# A nanobody on the acidic helix face of an NTF2-family protein

## The starting pose

The target is a nuclear transport factor 2 family protein from Kordia, possibly one domain of a longer chain. The binder is a nanobody of 116 residues, numbered sequentially along the chain.

Target sequence: MKQLIIILFLGFSINSFAQNQKIPHAEAVKTIDGVLTRMLQLLSVEKGETIDTESLRKLFLTNATFSVRAPDKSYPNPFETVSLDDFIASLKDSYYEQGFEEKEIGKVVNEFNGIANVFQSFKGSDSEENTQKGINSYQLVYLENRWWIANMIWTFETDTVKIPKKYLQKGK

Starting nanobody sequence: QVQLVESGGGLVRTGGSLRLSCAASGSNVRILIVKWYRQAPGLQREWIATIWSLAFQHYASSVEGRFTGSRENEETVYLYLNNLEPEDTAVYYCEVLLAGSSETYWGQGTQVTVSS

Here is the predicted structure of the unmutated complex.
């Protein structure tokens, strides 16, 4: 019946300067916004590209977890968690070779003394222009003079549950 | 050793339905991704569906709205084939990525035959 396309929707912001350039790792991990921007840049690929999973892995703690909450009851599993290794393995799927983009459309950051949480609203698009919106929830930690993503949980909008306006603010 | 078995094929009339199963067995088996393919006589193998452990499902346009994936548990995924037509006649295969694995596994295929 209703088909929910549930792929990690990752946005790529393209402008003339950033079209062929991603924020370098060392610069990106100095700030929360930088590490999340690099994550989305690495996960967005043009047709014929593959995701650079080696660089992506370096943004996370080795024991990071990745969870999805089912947005409605049409899914048999209401909540699933995978390891970093399994998350990375899933990103090697040939689906991403057709082009994939995820954009940040809002973000709320709470930070205190080397820890942070982020609700990041996203819009994902695939090569057939299928789009989906949702929220990535992150926990981050500042260690070794850089930020690390400690875990992610995400879910999606449904026809009846929309992202609240407060999570559509740009980076404040 | 991991073993992967498709089942649930058979002969049905046009407009009928079938439920295909893709089941993995072995110790500590957990399906991460299942991809369904089909191969009709004389044609190339065709991707038709991807069912993710992270609750994503994606379908080829030729089957969208008629075929629906469902995860039964950590070891088994179903593909529901509805409103079948003779052009759906094919051998159906699953390709599975298991948690903790870097390689995929293929089943032997299950025959679906749709009669007029």
């Amino acid at each position: 019946m209703k088909q929910l396309i549930i792929i990690l929707f990752l946005g790529f912001s393209i402008n003339s300067f950033a079209q062929n350039q991603k924020i370098p790792h060392a610069e990106a991990v100095k700030t929360i916004d930088g590490v999340l921007t690099r994550m989305l840049q690495l996960l967005s690929v043009e047709k014929g590209e593959t995701i650079d999973t080696e660089s992506l892995r370096k943004l996370f703690l080795t024991n990071a977890t990745f969870s999805v909450r089912a947005p409605d009851k049409s899914y048999p599993n209401p909540f699933e968690t995978v390891s970093l290794d399994d998350f990375i393995a899933s990103l090697k799927d040939s689906y991403y070779e057709q082009g994939f983009e995820e954009k940040e459309i809002g973000k709320v950051v709470n930070e205190f003394n080397g820890i942070a949480n982020v609700f990041q609203s996203f819009k994902g698009s695939d090569s057939e222009e299928n789009t989906q919106k949702g929220i990535n929830s992150y926990q981050l930690v500042y260690l070794e003079n850089r930020w690390w993503i400690a875990n992610m949980i995400w879910t999606f909008e449904t026809d009846t549950v929309k992202i609240p306006k407060k999570y559509l603010q740009k980076g404040k | 050793q991991v073993q992967l078995v498709e089942s649930g094929g058979g002969l049905v009339r046009t407009g009928g339905s079938l439920r295909l199963s893709c089941a993995a067995s072995g110790s500590n088996v957990r399906i991460l991704i299942v991809k369904w393919y089909r191969q009709a006589p004389g044609l190339q193998r065709e991707w038709i569906a991807t069912i993710w452990s992270l609750a994503f499902q994606h379908y080829a346009s030729s089957v969208e709205g008629r075929f629906t994936g469902s995860r039964e548990n950590e070891e088994t995924v179903y593909l529901y084939l509805n409103n079948l037509e003779p052009e759906d006649t094919a051998v159906y295969y699953c390709e599975v990525l298991l948690a903790g694995s870097s390689e995929t596994y293929w089943g032997q295929g299950t025959q679906v035959t749709v009669s007029s």

Every verdict on binding below is a prediction resting on a score of the modelled interface, and the structures are computed too; nothing here is measured.

The nanobody sits across a target helix and the strands beside it. From CDR1, binder Arg30 forms a salt bridge with target Asp86, Leu32 lies against the same aspartate, Ile33 covers target Ser90, and Lys35 pairs with target Asp93 while hydrogen-bonding to Ser94. From CDR2, Trp52 rests on target Ser90, Asp93 and Tyr96, Leu54 fills a patch made by Val68, Val82 and Trp154, and Phe56 meets Ile7 and Leu8 near the start of the target chain. From CDR3, Leu97 touches target Ala89, and the backbone of Gly100 hydrogen-bonds to Asp86. Framework Arg71 adds a salt bridge with target Glu80. This is the first baseline, and each mutant is compared with the baseline of its moment.

## CDR1 and CDR3 along the helix, with the end of CDR2

The first mutant carries R30L and G100M. Arg30 holds target Asp86 through its charge, and Gly100 reaches the same residue through its backbone. Predicted binding is reduced by a large margin, so the baseline stays. Neither new side chain is placed dependably by the model. Leucine cannot form a salt bridge, which probably hurts, but the share owed to G100M is unknown.

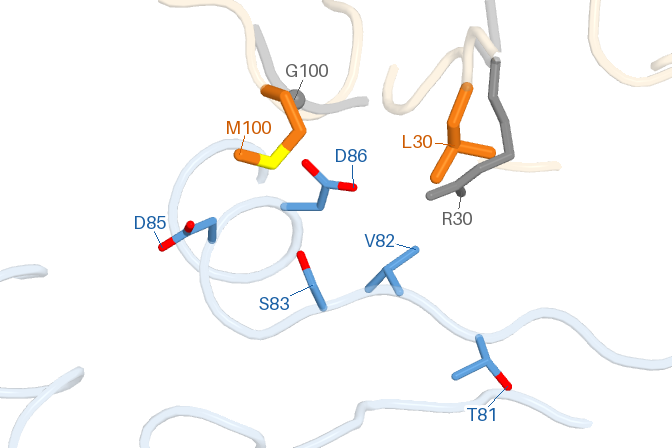
Close-up of G100M and R30L laid onto the earlier design's pose, with old side chains gray, new ones orange, and target Thr81, Val82, Ser83, Asp85 and Asp86 blue. Throughout, dashed lines are the polar contacts of just the one model drawn; only those that persist from model to model count as bonds in the text.

The next mutant joins K35R to F56V. Lys35 pairs with target Asp93 and hydrogen-bonds to Ser94; Phe56 covers target Ile7 and Leu8. The pair is computed to be unfavorable, and the baseline is kept. The pose shifts. Arg35 retains the salt bridge with Asp93 but not the bond to Ser94, Val56 has no lasting contact, and the backbone of binder Leu54 gains a hydrogen bond to target Glu80. Valine's smaller size may leave it short of the target, though the two mutations are not separated.

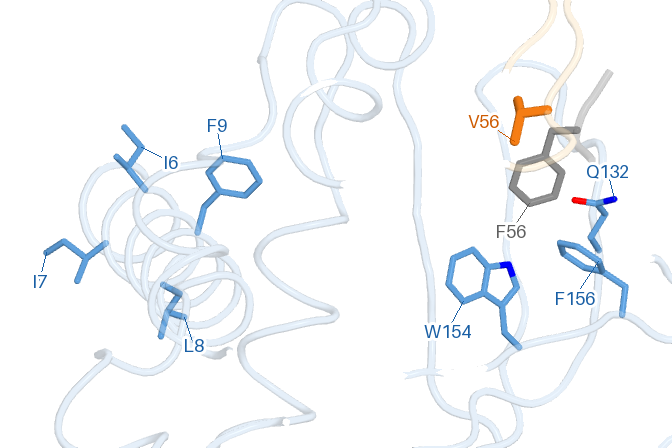
Close-up of F56V, with target Ile6, Ile7, Leu8, Phe9, Gln132, Trp154 and Phe156.

L97E comes alone. Leu97, in CDR3, lies against target Ala89 on the helix. Predicted binding is greatly reduced, and the baseline does not change. The model finds no reliable position for Glu97. A likely reason is charge: glutamate brings a negative group to a face already rich in target aspartates.

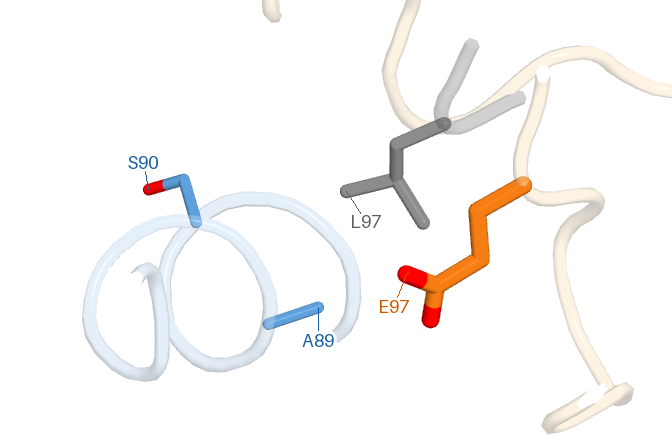
Close-up of L97E, with target Ala89 and Ser90.

L32F and F56M are tested together. Leu32 touches target Asp86, while Phe56 sits on target Ile7 and Leu8. Together they leave predicted binding reduced, and neither is carried forward. Both new side chains are placed without confidence, so the contacts do not explain the result or show which mutation matters more.

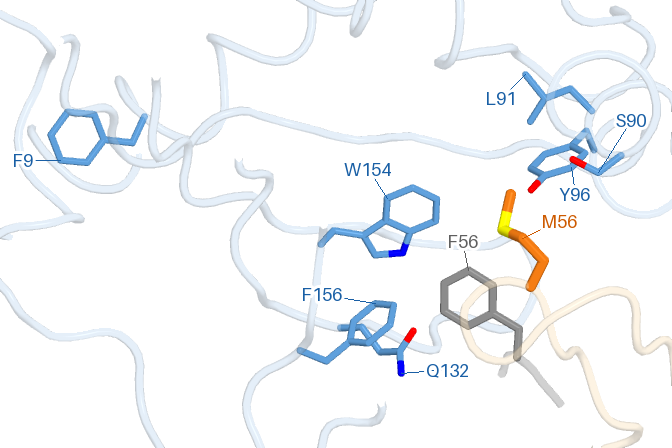
Close-up of F56M, with target Phe9, Ser90, Leu91, Tyr96, Gln132, Trp154 and Phe156.

R30S and I33Y both fall in CDR1. Arg30 supplies the salt bridge to target Asp86, and Ile33 covers target Ser90. The mutant is computed to be unfavorable, leaving the baseline in place. Neither replacement settles into a trustworthy position. Serine has no charge to offer Asp86, a plausible part of the loss; the effect of the larger tyrosine cannot be isolated.

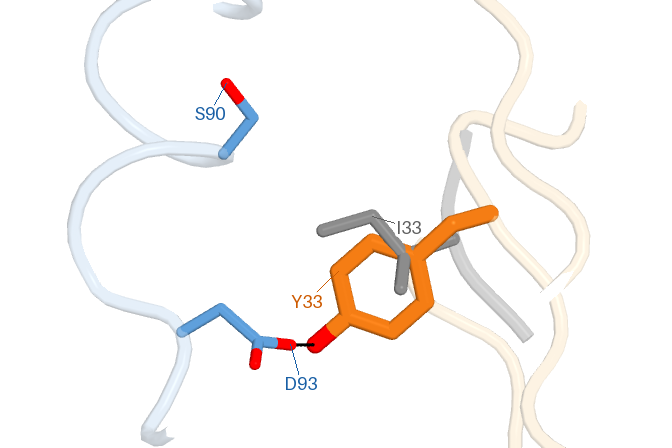
Close-up of I33Y, with target Ser90 and Asp93.

## The far side of CDR2

K35N is paired with H58K. Lys35 holds target Asp93 and Ser94, and His58 rests on target Tyr95. Predicted binding is unchanged, so the baseline remains. The pose shifts: Asn35 keeps a hydrogen bond to Asp93, while Lys58 stays on Tyr95 and forms a salt bridge with target Asp126. Binder Arg30 trades Asp86 for Glu80, Arg71 now touches target Pro76, and Trp52 leaves Asp93. The new charge pair at position 58 may offset the one lost at position 35, but this is only an inference from a double mutant.

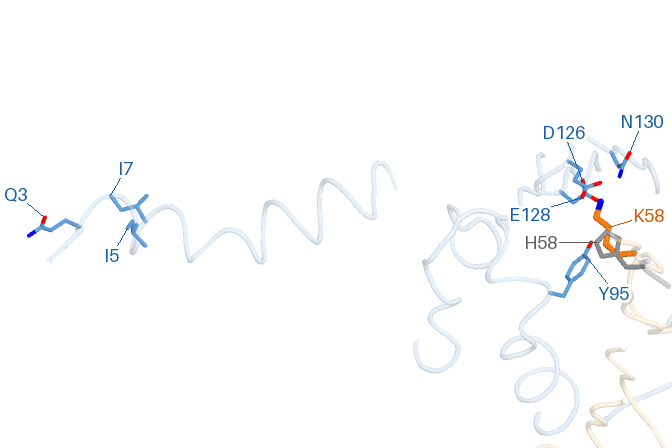
Close-up of H58K, with target Gln3, Ile5, Ile7, Tyr95, Asp126, Glu128 and Asn130.

F56Y stands alone. Phe56 covers target Ile7 and Leu8. This mutation too leaves predicted binding about where it was, and it is not adopted. In a shifted pose, Tyr56 lies against target Gln132 and Phe156 instead, while Trp52 loses Asp93. Tyrosine keeps the aromatic ring, which may be why another surface can take it in.

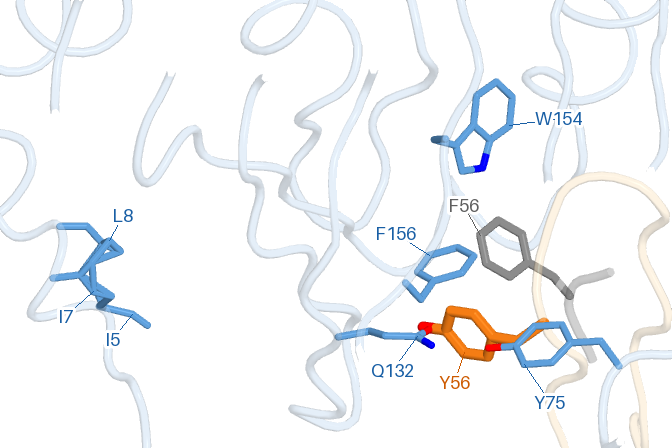
Close-up of F56Y, with target Ile5, Ile7, Leu8, Tyr75, Gln132, Trp154 and Phe156.

L54I is then added to F56Y, both on the original baseline. Leu54 fills the patch of target Val68, Val82 and Trp154; Phe56 has its contacts with Ile7 and Leu8. There is again no real change in predicted binding, and the baseline holds. Ile54 keeps only Val82, and Tyr56 finds no steady partner. Since isoleucine is as greasy as leucine and similar in size, it is probably tolerated here, even with a thinner set of contacts.

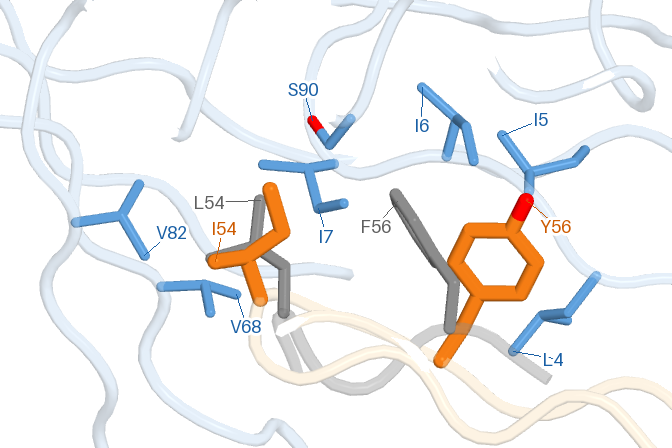
Close-up of L54I and F56Y, with target Leu4, Ile5, Ile6, Ile7, Val68, Val82 and Ser90.

## CDR1 beside Asp86

L32R places a positive charge where Leu32 touches target Asp86. Predicted binding is reduced, and leucine stays in the baseline. The model gives Arg32 no dependable position. Opposite charges might be expected to attract here, yet no such pairing is seen, and the contacts leave the loss unexplained.

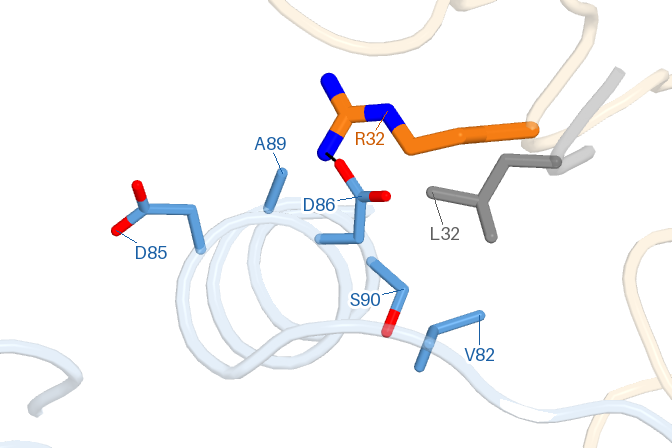
Close-up of L32R, with target Val82, Asp85, Asp86, Ala89 and Ser90.

The following mutant combines L32R with F56Y, replacing the Leu32 contact with target Asp86 and the Phe56 contacts with Ile7 and Leu8. It is computed to be strongly unfavorable, and the baseline is retained. Neither side chain is confidently placed. L32R alone is also unfavorable and F56Y alone is neutral, so arginine is the likelier burden, but the contacts do not show why the pair fares worse than L32R by itself.

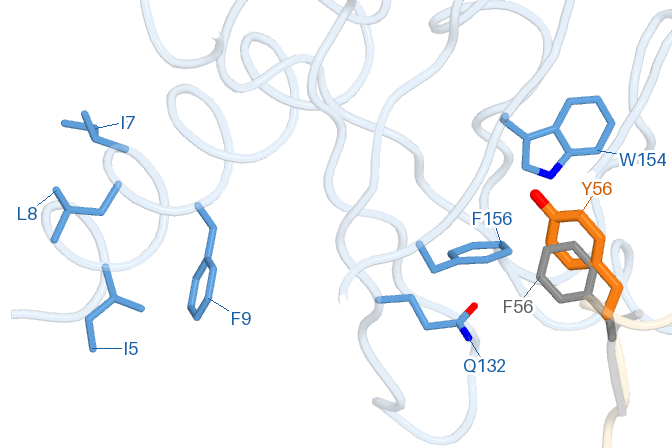
Close-up of F56Y, with target Ile5, Ile7, Leu8, Phe9, Gln132, Trp154 and Phe156.

## The centre of CDR2, with CDR3

Q57E changes a CDR2 residue that only grazes target Leu4, Ile5 and Ile6. Predicted binding is improved, and Q57E enters the baseline. The pose shifts, leaving Glu57 lightly in contact with target Lys73. Binder Arg30 gains a salt bridge with target Glu80, and its side chain hydrogen-bonds to the backbone of Thr81. Glutamate's negative charge plausibly suits Lys73, though the new Arg30 contacts may contribute as much.

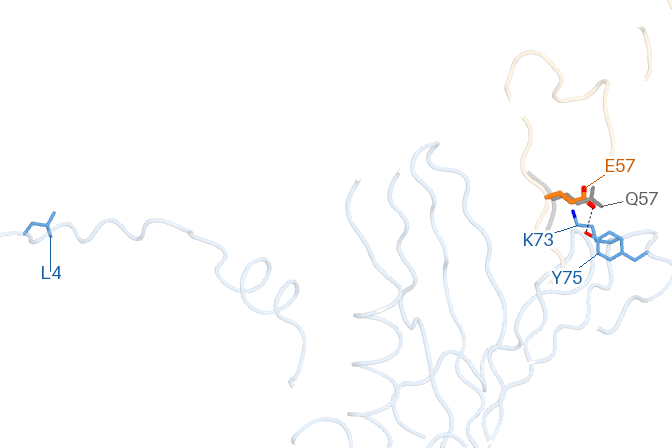
Close-up of Q57E, with target Leu4, Lys73 and Tyr75.

F56L and A99S are made on this new baseline, where Phe56 lies against target Tyr95 and Ala99 just brushes target Asp86. Predicted binding is improved again, and both mutations are carried forward. Leu56 still covers Tyr95, while Ser99 hydrogen-bonds to Asp86. Serine's polarity offers a reasonable explanation, since alanine's side chain cannot hydrogen-bond, but the separate contribution of F56L is not known.

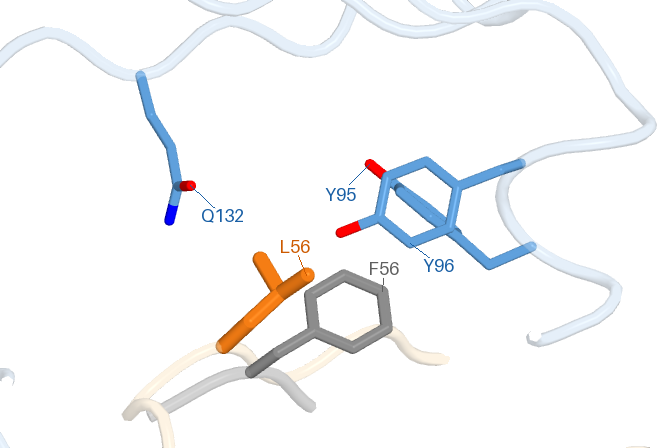
Close-up of F56L, with target Tyr95, Tyr96 and Gln132.

W52F addresses the tryptophan that now rests on target Asp93 and Tyr95. The mutation is computed to be favorable, and Phe52 joins the baseline. It keeps both contacts. Binder Leu54 gains target Ser67, while Leu97 leaves Ala89. Phenylalanine is smaller but still aromatic, so it may keep the useful surface with less bulk.

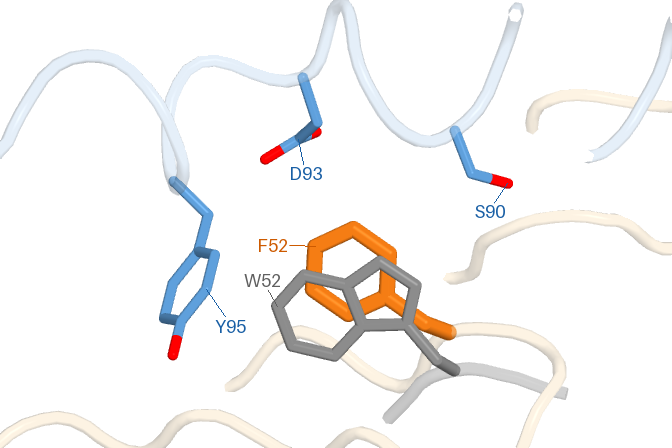
Close-up of W52F, with target Ser90, Asp93 and Tyr95.

F52K revisits the same position, where Phe52 covers target Asp93 and Tyr95. Predicted binding falls by a large margin, and Phe52 stays. Lys52 makes a hydrogen bond to target Tyr96 in place of the earlier contacts, and Leu97 returns to Ala89. Those gains do not compensate, probably because lysine lacks the aromatic surface that both tryptophan and phenylalanine provide.

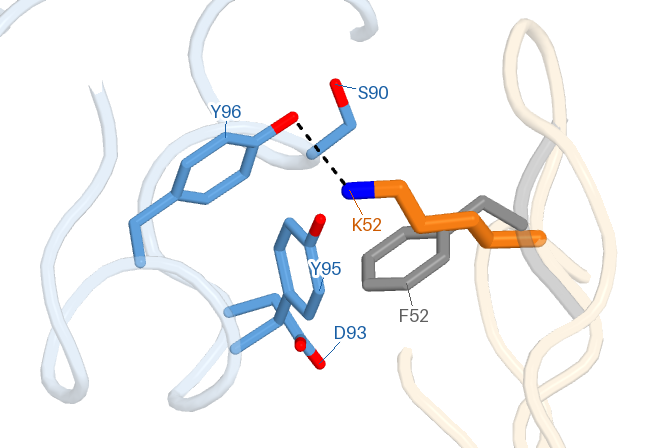
Close-up of F52K, with target Ser90, Asp93, Tyr95 and Tyr96.

## Back to CDR1 and the CDR3 tip

I33S alters the CDR1 isoleucine that now covers target Ser90 and Asp93. It is computed to be strongly unfavorable, so the baseline keeps Ile33. Ser33 only grazes Asp93 and no longer reaches Ser90. The likely cause is lost greasy bulk, as serine is both smaller and more polar.

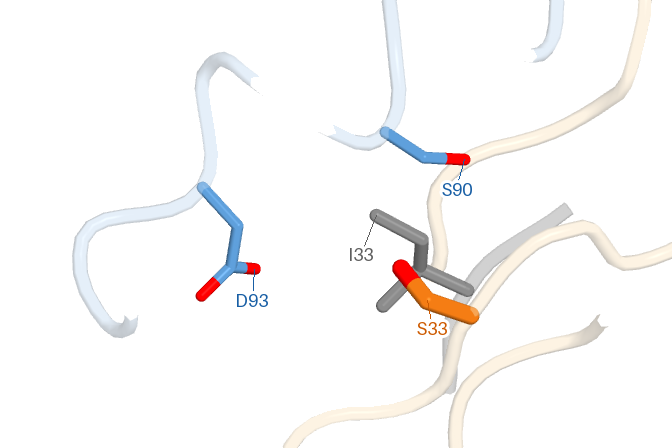
Close-up of I33S, with target Ser90 and Asp93.

L32F returns, now with G100D. Leu32 touches target Asp86, and Gly100 makes slight contact with it. Predicted binding is greatly reduced, and the baseline stands. Phe32 spreads over target Val82, Asp86 and Ser90, and Asp100 hydrogen-bonds to Ser83 as well as to Asp86 through its backbone. Yet Asp100 also sits close to Asp85 and Asp86, and repulsion between like charges is a plausible cost. Phe32 cannot be cleared or blamed from this pair.

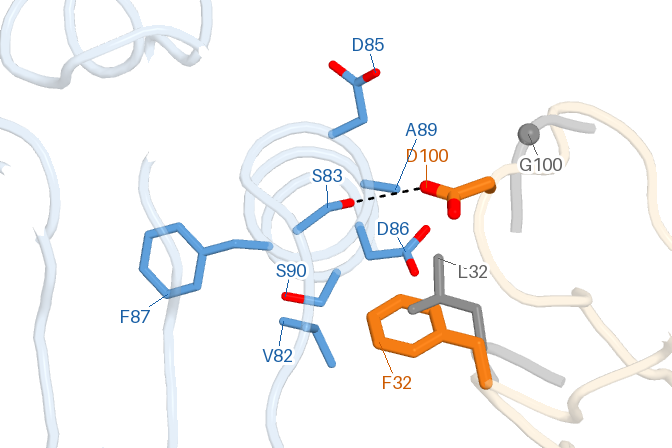
Close-up of L32F and G100D, with target Val82, Ser83, Asp85, Asp86, Phe87, Ala89 and Ser90.

The overall best design therefore carries Q57E, F56L, A99S and W52F, and its predicted binding is far better than that of the starting nanobody.

Best design sequence: QVQLVESGGGLVRTGGSLRLSCAASGSNVRILIVKWYRQAPGLQREWIATIFSLALEHYASSVEGRFTGSRENEETVYLYLNNLEPEDTAVYYCEVLLSGSSETYWGQGTQVTVSS

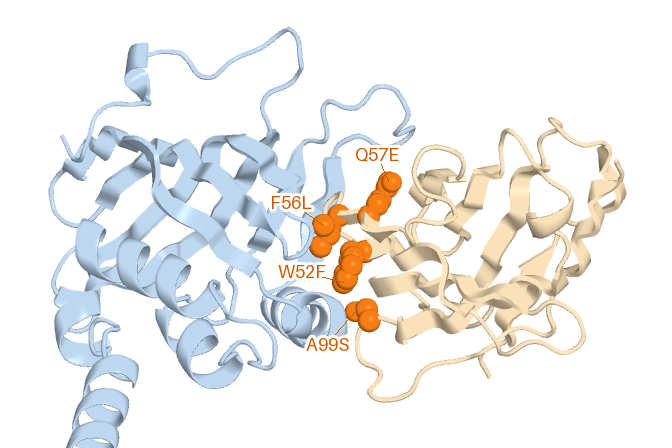
The whole complex, target pale blue and binder pale orange, with the side chains that differ from the start shown as orange spheres.

## What this target wants from a binder

The predictions favor a binder that answers the target's acids with positive charge and covers its greasy strands. In the best model, Arg30 serves Asp86 and the backbone of Thr81, Lys35 pairs with Asp93, and Arg71 pairs with Glu80. Both mutants lacking Arg30 fare worse, though each carries a second mutation. Position 35 is less settled, since asparagine is tolerated alongside H58K.

Position 52 favors an aromatic side chain, with phenylalanine ahead of tryptophan and lysine strongly disfavored. Position 33 favors greasy bulk over serine. Leu54 covers a broad patch including Val68, Val82 and Trp154, where isoleucine also seems acceptable. Leucine is the safest choice at position 32: arginine is unfavorable, and phenylalanine appears only in unfavorable pairs. Position 56 accepts tyrosine in the original pose and leucine in the improved one.

Glutamate at position 57 is favored near Lys73 and Tyr75, and serine at position 99 is promising beside Asp86, though it is tested only with F56L. Negative charge is best kept away from the acidic helix: L97E is strongly unfavorable, and G100D is suspect. Binder Glu64, close to target Glu128 in the best model, is a similar concern that remains untested.